Interviewer: The target is the SH2 domain of human SH2 domain-containing protein 2A.

Target sequence: WFHGFITRREAERLLEPKPQGCYLVRFSESAVTFVLTYRSRTCCRHFLLAQLRDGRHVVLGEDSAHARLQDLLLHYTAHPLSPYGETLTEPL

Starting binder: PSEHVAELARMSAEELKERAVEVMREAMRLIQEHGEHPGRYFRKLMRKLQEEDDAFEIYVDDENEETRERLIVAAAEAIEAIEEFLASQ

Folding the sequences together gives this model.
């Protein structure tokens, strides 16, 4: 699921033909952090991730922090992301 | 807000991109440092950082007057969120 330093446009192109909830993780050089990109109904959504002082990962705008990125991703297959109320389904 | 917008609006495209990245990185540093007890100002800072990153990536992909104006507004709002957060400490 990790696609490295691909751009926002490239991530959207990869996910465009995929079913809703298909996702990837990329790294943003500008924000110096990971980005969760997933296929929404009509477009892609992009969420910055933050690594907190204790090493846990959180999606910006969310309350749930996780020790590992894979734990965070698994969590959001069962719990919707705000504000769009959508879940992740499968990695690209 | 209007002072930050005016300052950003005077920048070249390259200066604006450099300044926007500085603002995003400052907001991220504060989030990573203070994320243990999220409050109203902290949640606003997170939201404004996300909005600025969206506007920044759109602008670098398609530099035009509309995308520039959106980045200027988003960056100004992120600066204000940083200032409000720091003032609330």
């Amino acid at each position: 699921w990790f696609h490295g330093f691909i751009t926002r446009r490239e991530a959207e192109r990869l996910l465009e033909p995929k079913p809703q909830g298909c996702y990837l993780v990329r790294f943003s050089e500008s924000a110096v952090t990971f980005v969760l990109t997933y296929r929404s109904r009509t477009c892609c959504r992009h969420f910055l991730l933050a690594q907190l002082r204790d090493g846990r990962h959180v999606v910006l705008g969310e309350d749930s922090a996780h020790a590992r990125l894979q734990d965070l991703l698994l969590h959001y297959t069962a719990h919707p992301l705000s504000p769009y109320g959508e879940t992740l389904t499968e990695p690209l | 807000p209007s002072e930050h917008v005016a300052e950003l609006a005077r920048m070249s495209a390259e200066e604006l991109k450099e300044r926007a990245v500085e603002v995003m990185r400052e907001a991220m540093r504060l989030i990573q440092e203070h994320g243990e007890h999220p409050g109203r100002y902290f949640r606003k800072l997170m939201r404004k950082l996300q909005e600025e990153d969206d506007a920044f990536e759109i602008y670098v992909d398609d530099e035009n007057e509309e995308t520039r104006e959106r980045l200027i507004v988003a960056a100004a709002e992120a600066i204000e969120a940083i200032e409000e957060f720091l003032a609330s400490q």

Designer: Every structure and binding outcome here is a prediction, with no measurement behind it.

Interviewer: Does the first step, M28H with F56R and E57D, leave predicted binding unchanged?

Designer: No, predicted binding goes down, so the start remains the running best. The binder's E57 forms salt bridges with target R8 and R26, while the shorter aspartate keeps only R8. Binder H28 loses target A50, and R56 hardly reaches target S30. Any of the three mutations could be responsible.

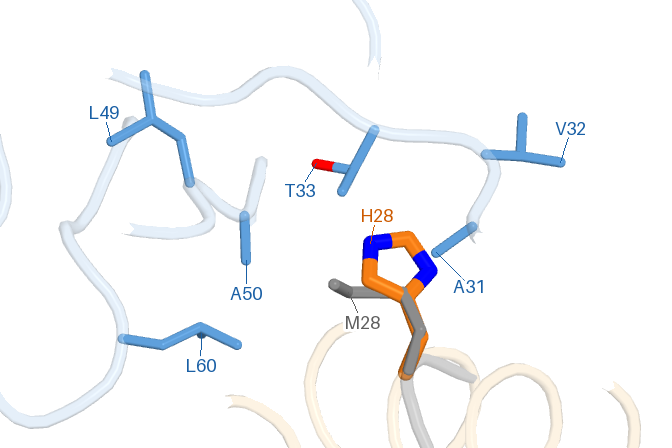
M28H is shown near target T33 and A50, with the old side chain gray, the new one orange and target residues blue. Throughout, dashed lines are the polar contacts of just the one model drawn; the text follows the consensus of the predictions, so the two can differ.

Interviewer: Is F56V expected to let the binder engage the target more strongly?

Designer: No, less strongly in the prediction. The phenylalanine ring rests against target S30, which valine only grazes, so size may matter here. Binder R25 also loses its hydrogen bonds to the target backbone at E29 and S30. F56 stays.

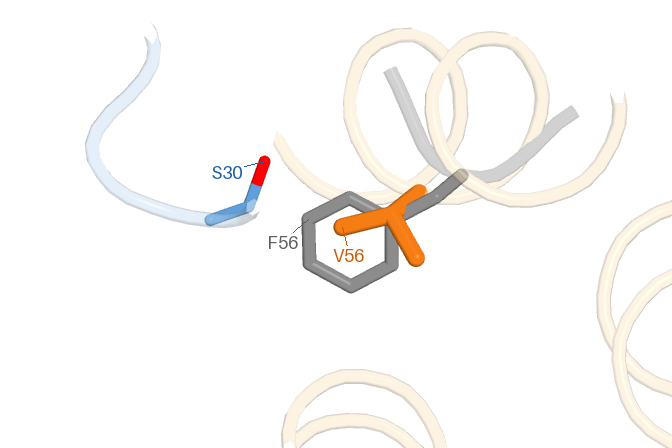
F56V is shown beside target S30.

Interviewer: Does E57K render the modelled binder less effective?

Designer: Yes, predicted binding is far weaker. Lysine hydrogen-bonds to target S28, but gives up both salt bridges and brings a positive charge near target R26. Repulsion probably compounds the lost attraction.

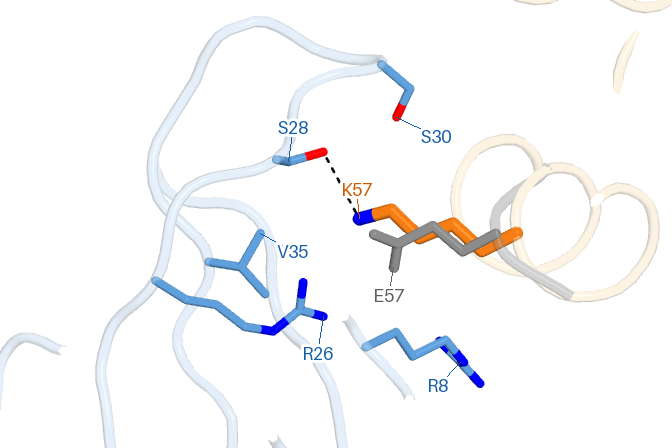
E57K is shown with target R8, R26 and S28.

Interviewer: What's the likely effect of E57R?

Designer: Likely a large loss in binding. The binder cannot be placed reliably, so its contacts are unknown. Arginine plausibly shares lysine's problem of facing two positively charged target residues.

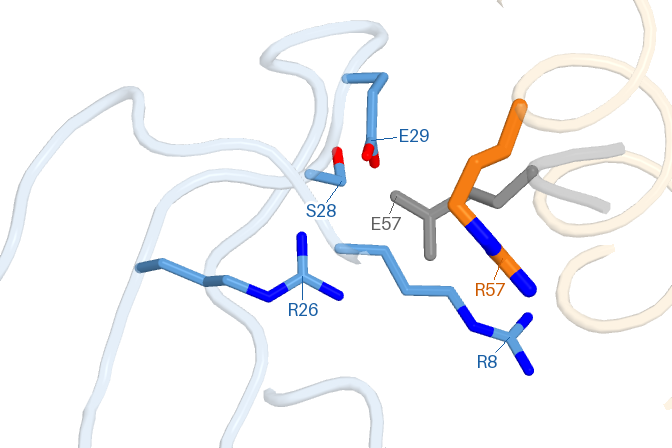
E57R is shown with target R8 and R26.

Interviewer: Does E57I leave computed binding unchanged?

Designer: No, computed binding goes down, though less than with lysine or arginine. Isoleucine lies against target R8 and E29 without forming salt bridges. This suggests that removing the negative charge is costly and reversing it costlier. The binder keeps E57.

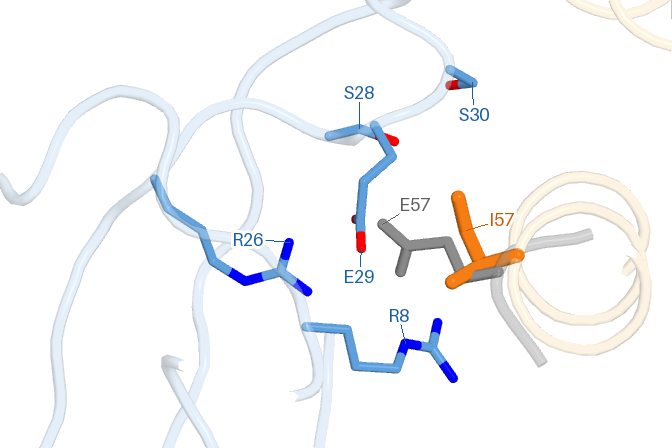
E57I is shown with target R8, R26 and E29.

Interviewer: Will D53H let the modelled binder engage more strongly?

Designer: Yes, more strongly, by prediction. In the binder's third helix, aspartate simply rests against target L48. Histidine keeps that contact and also packs against target S28 and hydrogen-bonds to it. Its polar ring seems suited to a spot offering both a hydroxyl and a hydrophobic side chain. D53H joins the running best.

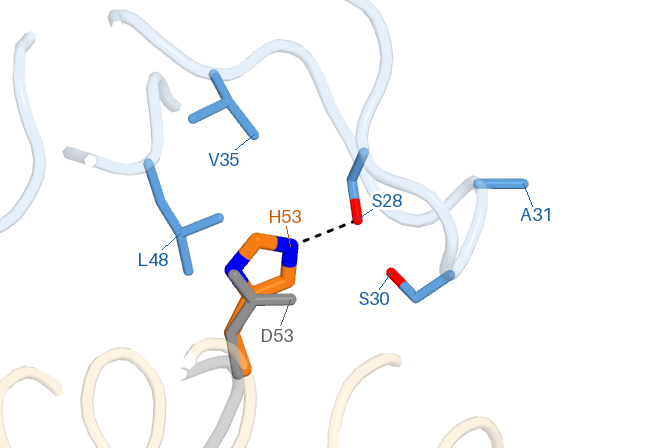
D53H is shown with target S28 and L48.

Interviewer: Is D61E predicted to make the binder less effective?

Designer: No, it is predicted to be about equally effective. Aspartate already hydrogen-bonds to target R9. The longer glutamate adds a salt bridge there and reaches the backbone of target R8, but remains near the negative charge of target E29. The extra contacts bring no clear benefit, and the mutation is set aside.

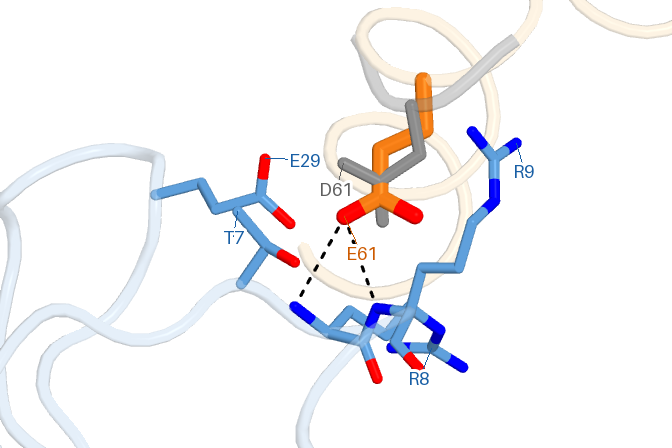
D61E is shown with target R8, R9 and E29.

Interviewer: What's the likely effect of pairing F42L with D61E?

Designer: Likely a gain in binding, and both are carried forward. Binder E61 makes the same contacts as in the previous step, which points to F42L or the combination. Yet neither residue at position 42, in the binder's third helix, touches the target consistently, so the contacts don't explain the gain.

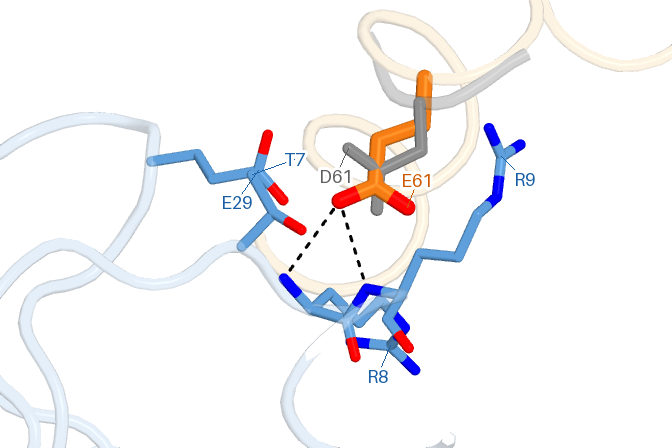
D61E is shown with target T7, R8, R9 and E29.

Interviewer: Do E33W, E36W and M46L together leave predicted binding unchanged?

Designer: No, predicted binding drops sharply, and none is kept. Binder W33 leans on target R53, W36 in the loop spreads across target L52, V58, L60 and E62, and L46 retains methionine's contact with target L60. However, binder I31 loses target L60, and Q32 loses its backbone hydrogen bond to target R53. The bulky rings may displace the end of the second helix, though no mutation is isolated.

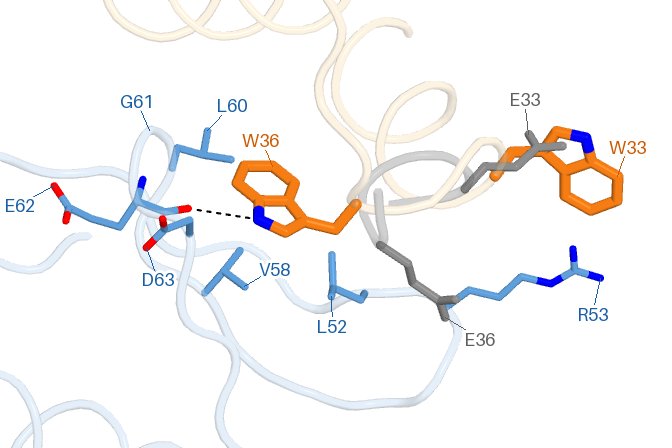
E36W and E33W are shown with target L52, R53, V58 and L60.

Interviewer: Are E57Y and E61K expected to strengthen engagement?

Designer: No, they are expected to weaken it. Tyrosine trades the salt bridges to target R8 and R26 for a hydrogen bond to target S30. Lysine loses glutamate's hold on target R8 and R9 and finds no stable partner. Removing two acids from this basic patch probably explains the result, and both glutamates stay.

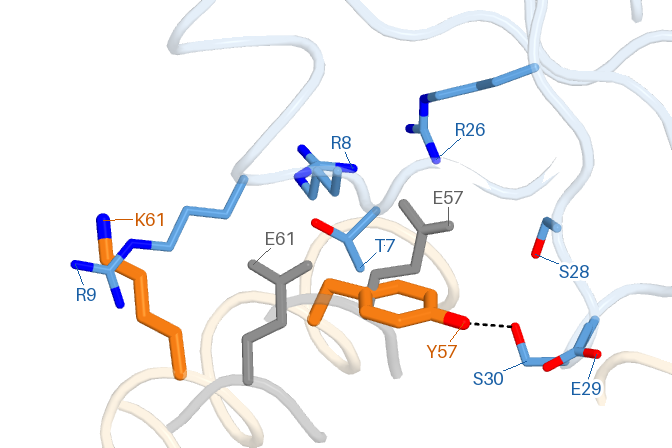
E57Y and E61K are shown with target R8, R9, R26 and S30.

Interviewer: Do L49F, Q50K and E57A render the modelled binder less effective?

Designer: Yes, far less effective in the prediction, with no trustworthy bound arrangement. In the running best, binder L49 sits against target L48 and L60, Q50 hydrogen-bonds to the target strand's backbone at H46 and L48, and E57 pairs with the arginines. The step alters all three at once, so blame can't be assigned. It is dropped.

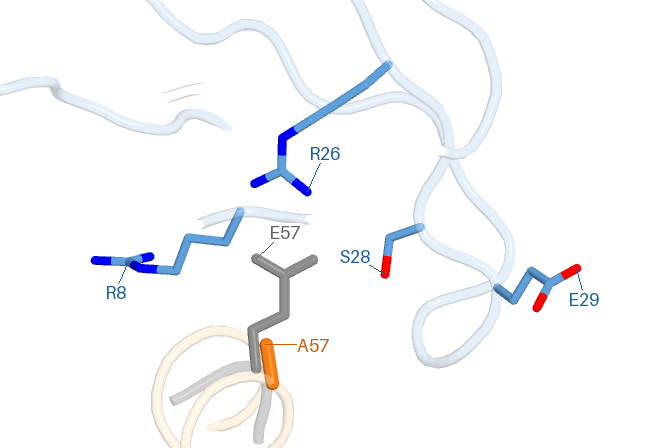
E57A is shown with target R8 and R26.

Interviewer: What's the likely effect of H53R?

Designer: Likely a large loss in binding. Arginine still touches target L48 and reaches the backbone of target H46, but abandons histidine's hydrogen bond to target S28. It also puts a positive charge near target R8 and R26, which probably repel it. Histidine stays.

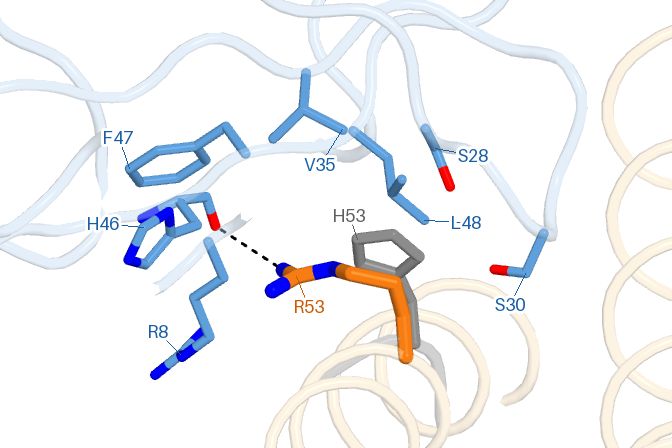
H53R is shown with target R8, S28, H46 and L48.

Interviewer: Does E33Y leave computed binding unchanged?

Designer: Yes, computed binding is essentially unchanged. This glutamate in the binder's second helix only brushes target R53, whereas tyrosine lies against it and forms a hydrogen bond. The added contacts apparently count for little, and E33 is retained.

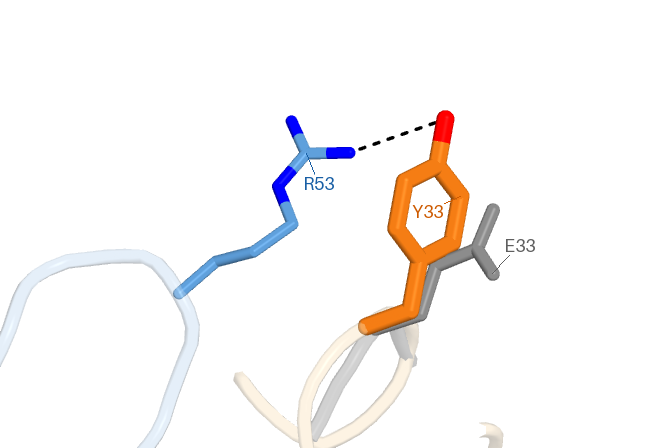
E33Y is shown beside target R53.

Interviewer: Will Q32E with E61D let the modelled binder engage more strongly?

Designer: No, about as strongly in the prediction, so neither is adopted. Binder E32 preserves glutamine's hydrogen bonds to the target backbone at Q51 and R53. Binder D61 gives up the salt bridge to target R9 but keeps its hydrogen bonds there, again suggesting that either acid can serve.

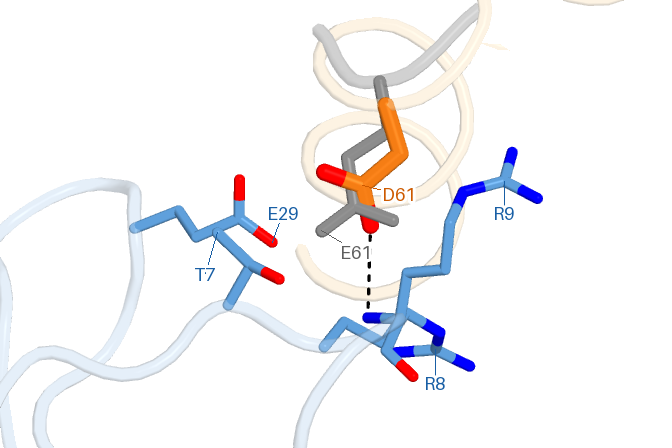
E61D is shown with target R8, R9 and E29.

Interviewer: Is E36N expected to make the binder less effective?

Designer: No, it is expected to be about equally effective. The binder's loop glutamate sits near another acid, target D54, and neutral asparagine replaces that pairing with a hydrogen bond. Favorable as this looks, it isn't enough to change the running best.

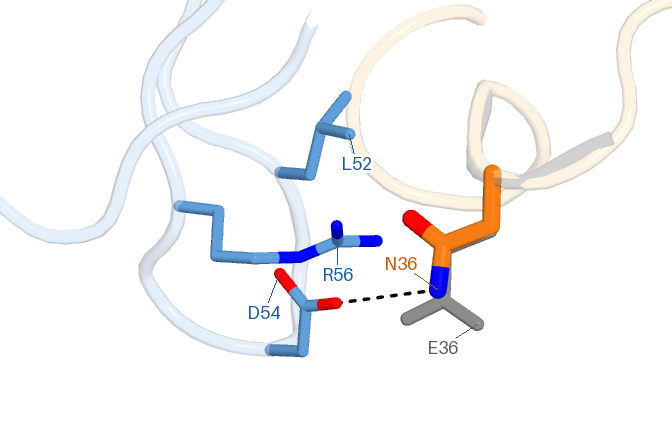
E36N is shown with target L52, D54 and R56.

Interviewer: What's the likely effect of combining Q32R, E36N and F56Y?

Designer: Likely a gain in binding, and all three enter the running best. Binder R32 keeps the backbone link to target R53 and hydrogen-bonds to the backbone of target V32 instead of Q51. Binder N36 bonds to target D54 and touches L52, while Y56 maintains the ring contact with target S30. Binder R25 also regains its bonds to target E29 and S30. Since E36N alone changes little, the gain presumably needs at least one of the others.

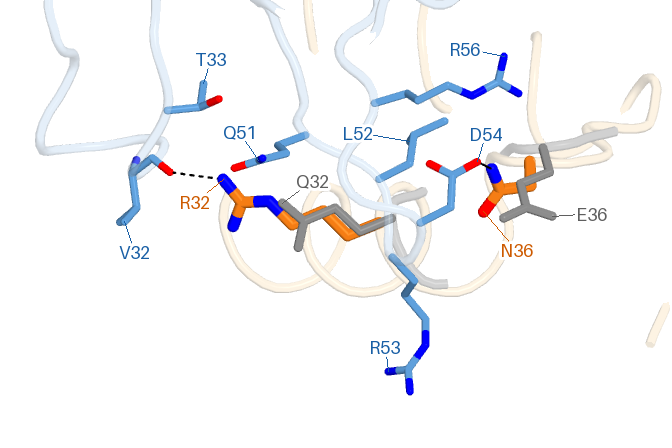
Q32R and E36N are shown with target V32, L52, R53 and D54.

Interviewer: Do R25V and R32K leave predicted binding unchanged?

Designer: No, predicted binding goes down. Valine cannot make arginine's hydrogen bonds to the target backbone at E29 and S30, and scarcely meets target V32. Lysine keeps the backbone link to target R53 but loses the bond to target V32. Either loss could matter, and both arginines stay.

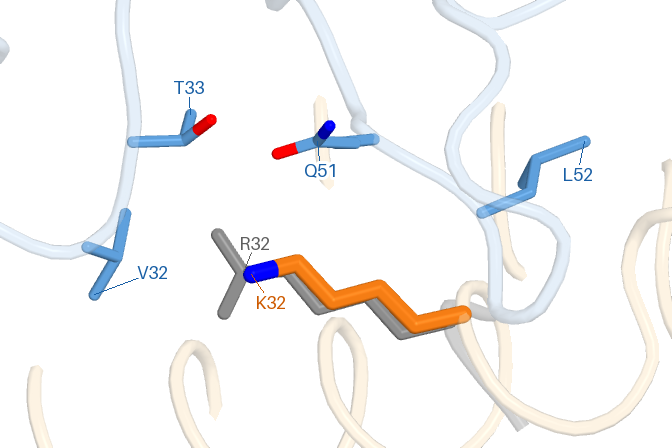
R32K is shown with target V32, T33, Q51 and L52.

Interviewer: Will N36D let the modelled binder engage more strongly?

Designer: No, less strongly, by prediction. Aspartate is similar to asparagine in shape, but loses the hydrogen bond to target D54 and the contact with target L52. Its charge probably repels that target acid, although removing an acid here changes little on its own, so the cost may depend on neighboring residues. N36 stays.

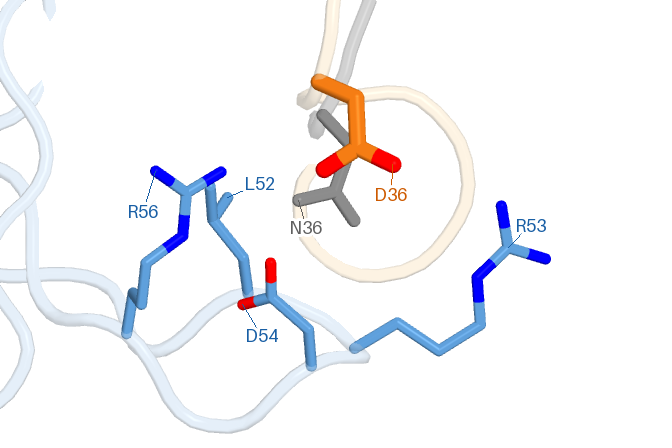
N36D is shown with target L52 and D54.

Interviewer: Which design is best overall?

Designer: The one carrying Q32R, E36N, F42L, D53H, F56Y and D61E. It is predicted to bind far better than the start, and its interface is modelled with confidence.

Its sequence is: PSEHVAELARMSAEELKERAVEVMREAMRLIREHGNHPGRYLRKLMRKLQEEHDAYEIYVEDENEETRERLIVAAAEAIEAIEEFLASQ

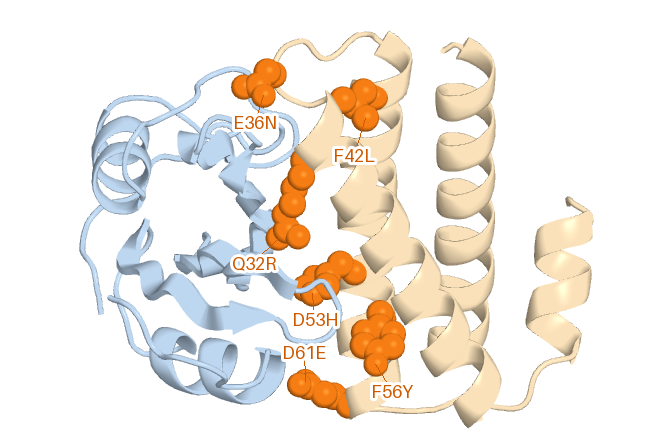
The final complex is shown with the target pale blue, the binder pale orange and side chains that differ from the start as orange spheres.

Interviewer: What does this target want from a binder?

Designer: The predictions most clearly favor glutamate at binder position 57, bridging target R8 and R26. Acids at binder positions 54 and 61 meet target R8 and R9 nearby. Histidine is favored at binder 53, against target S28 and L48, as is an aromatic ring at 56, against target S30.

With less direct support, they favor hydrophobic binder residues at 31, 46 and 49 around target L60, and glutamine at 50 to bond with the target strand. The best design also uses arginines at 25 and 32 to reach the target backbone, neutral asparagine at 36 beside target D54, and leucine at 42, whose role is unexplained.

The predictions argue against positive charge at binder 53 or 57, removing the acid at 57, shrinking 56 to valine, aspartate at 36, and combining tryptophans at 33 and 36 with M46L.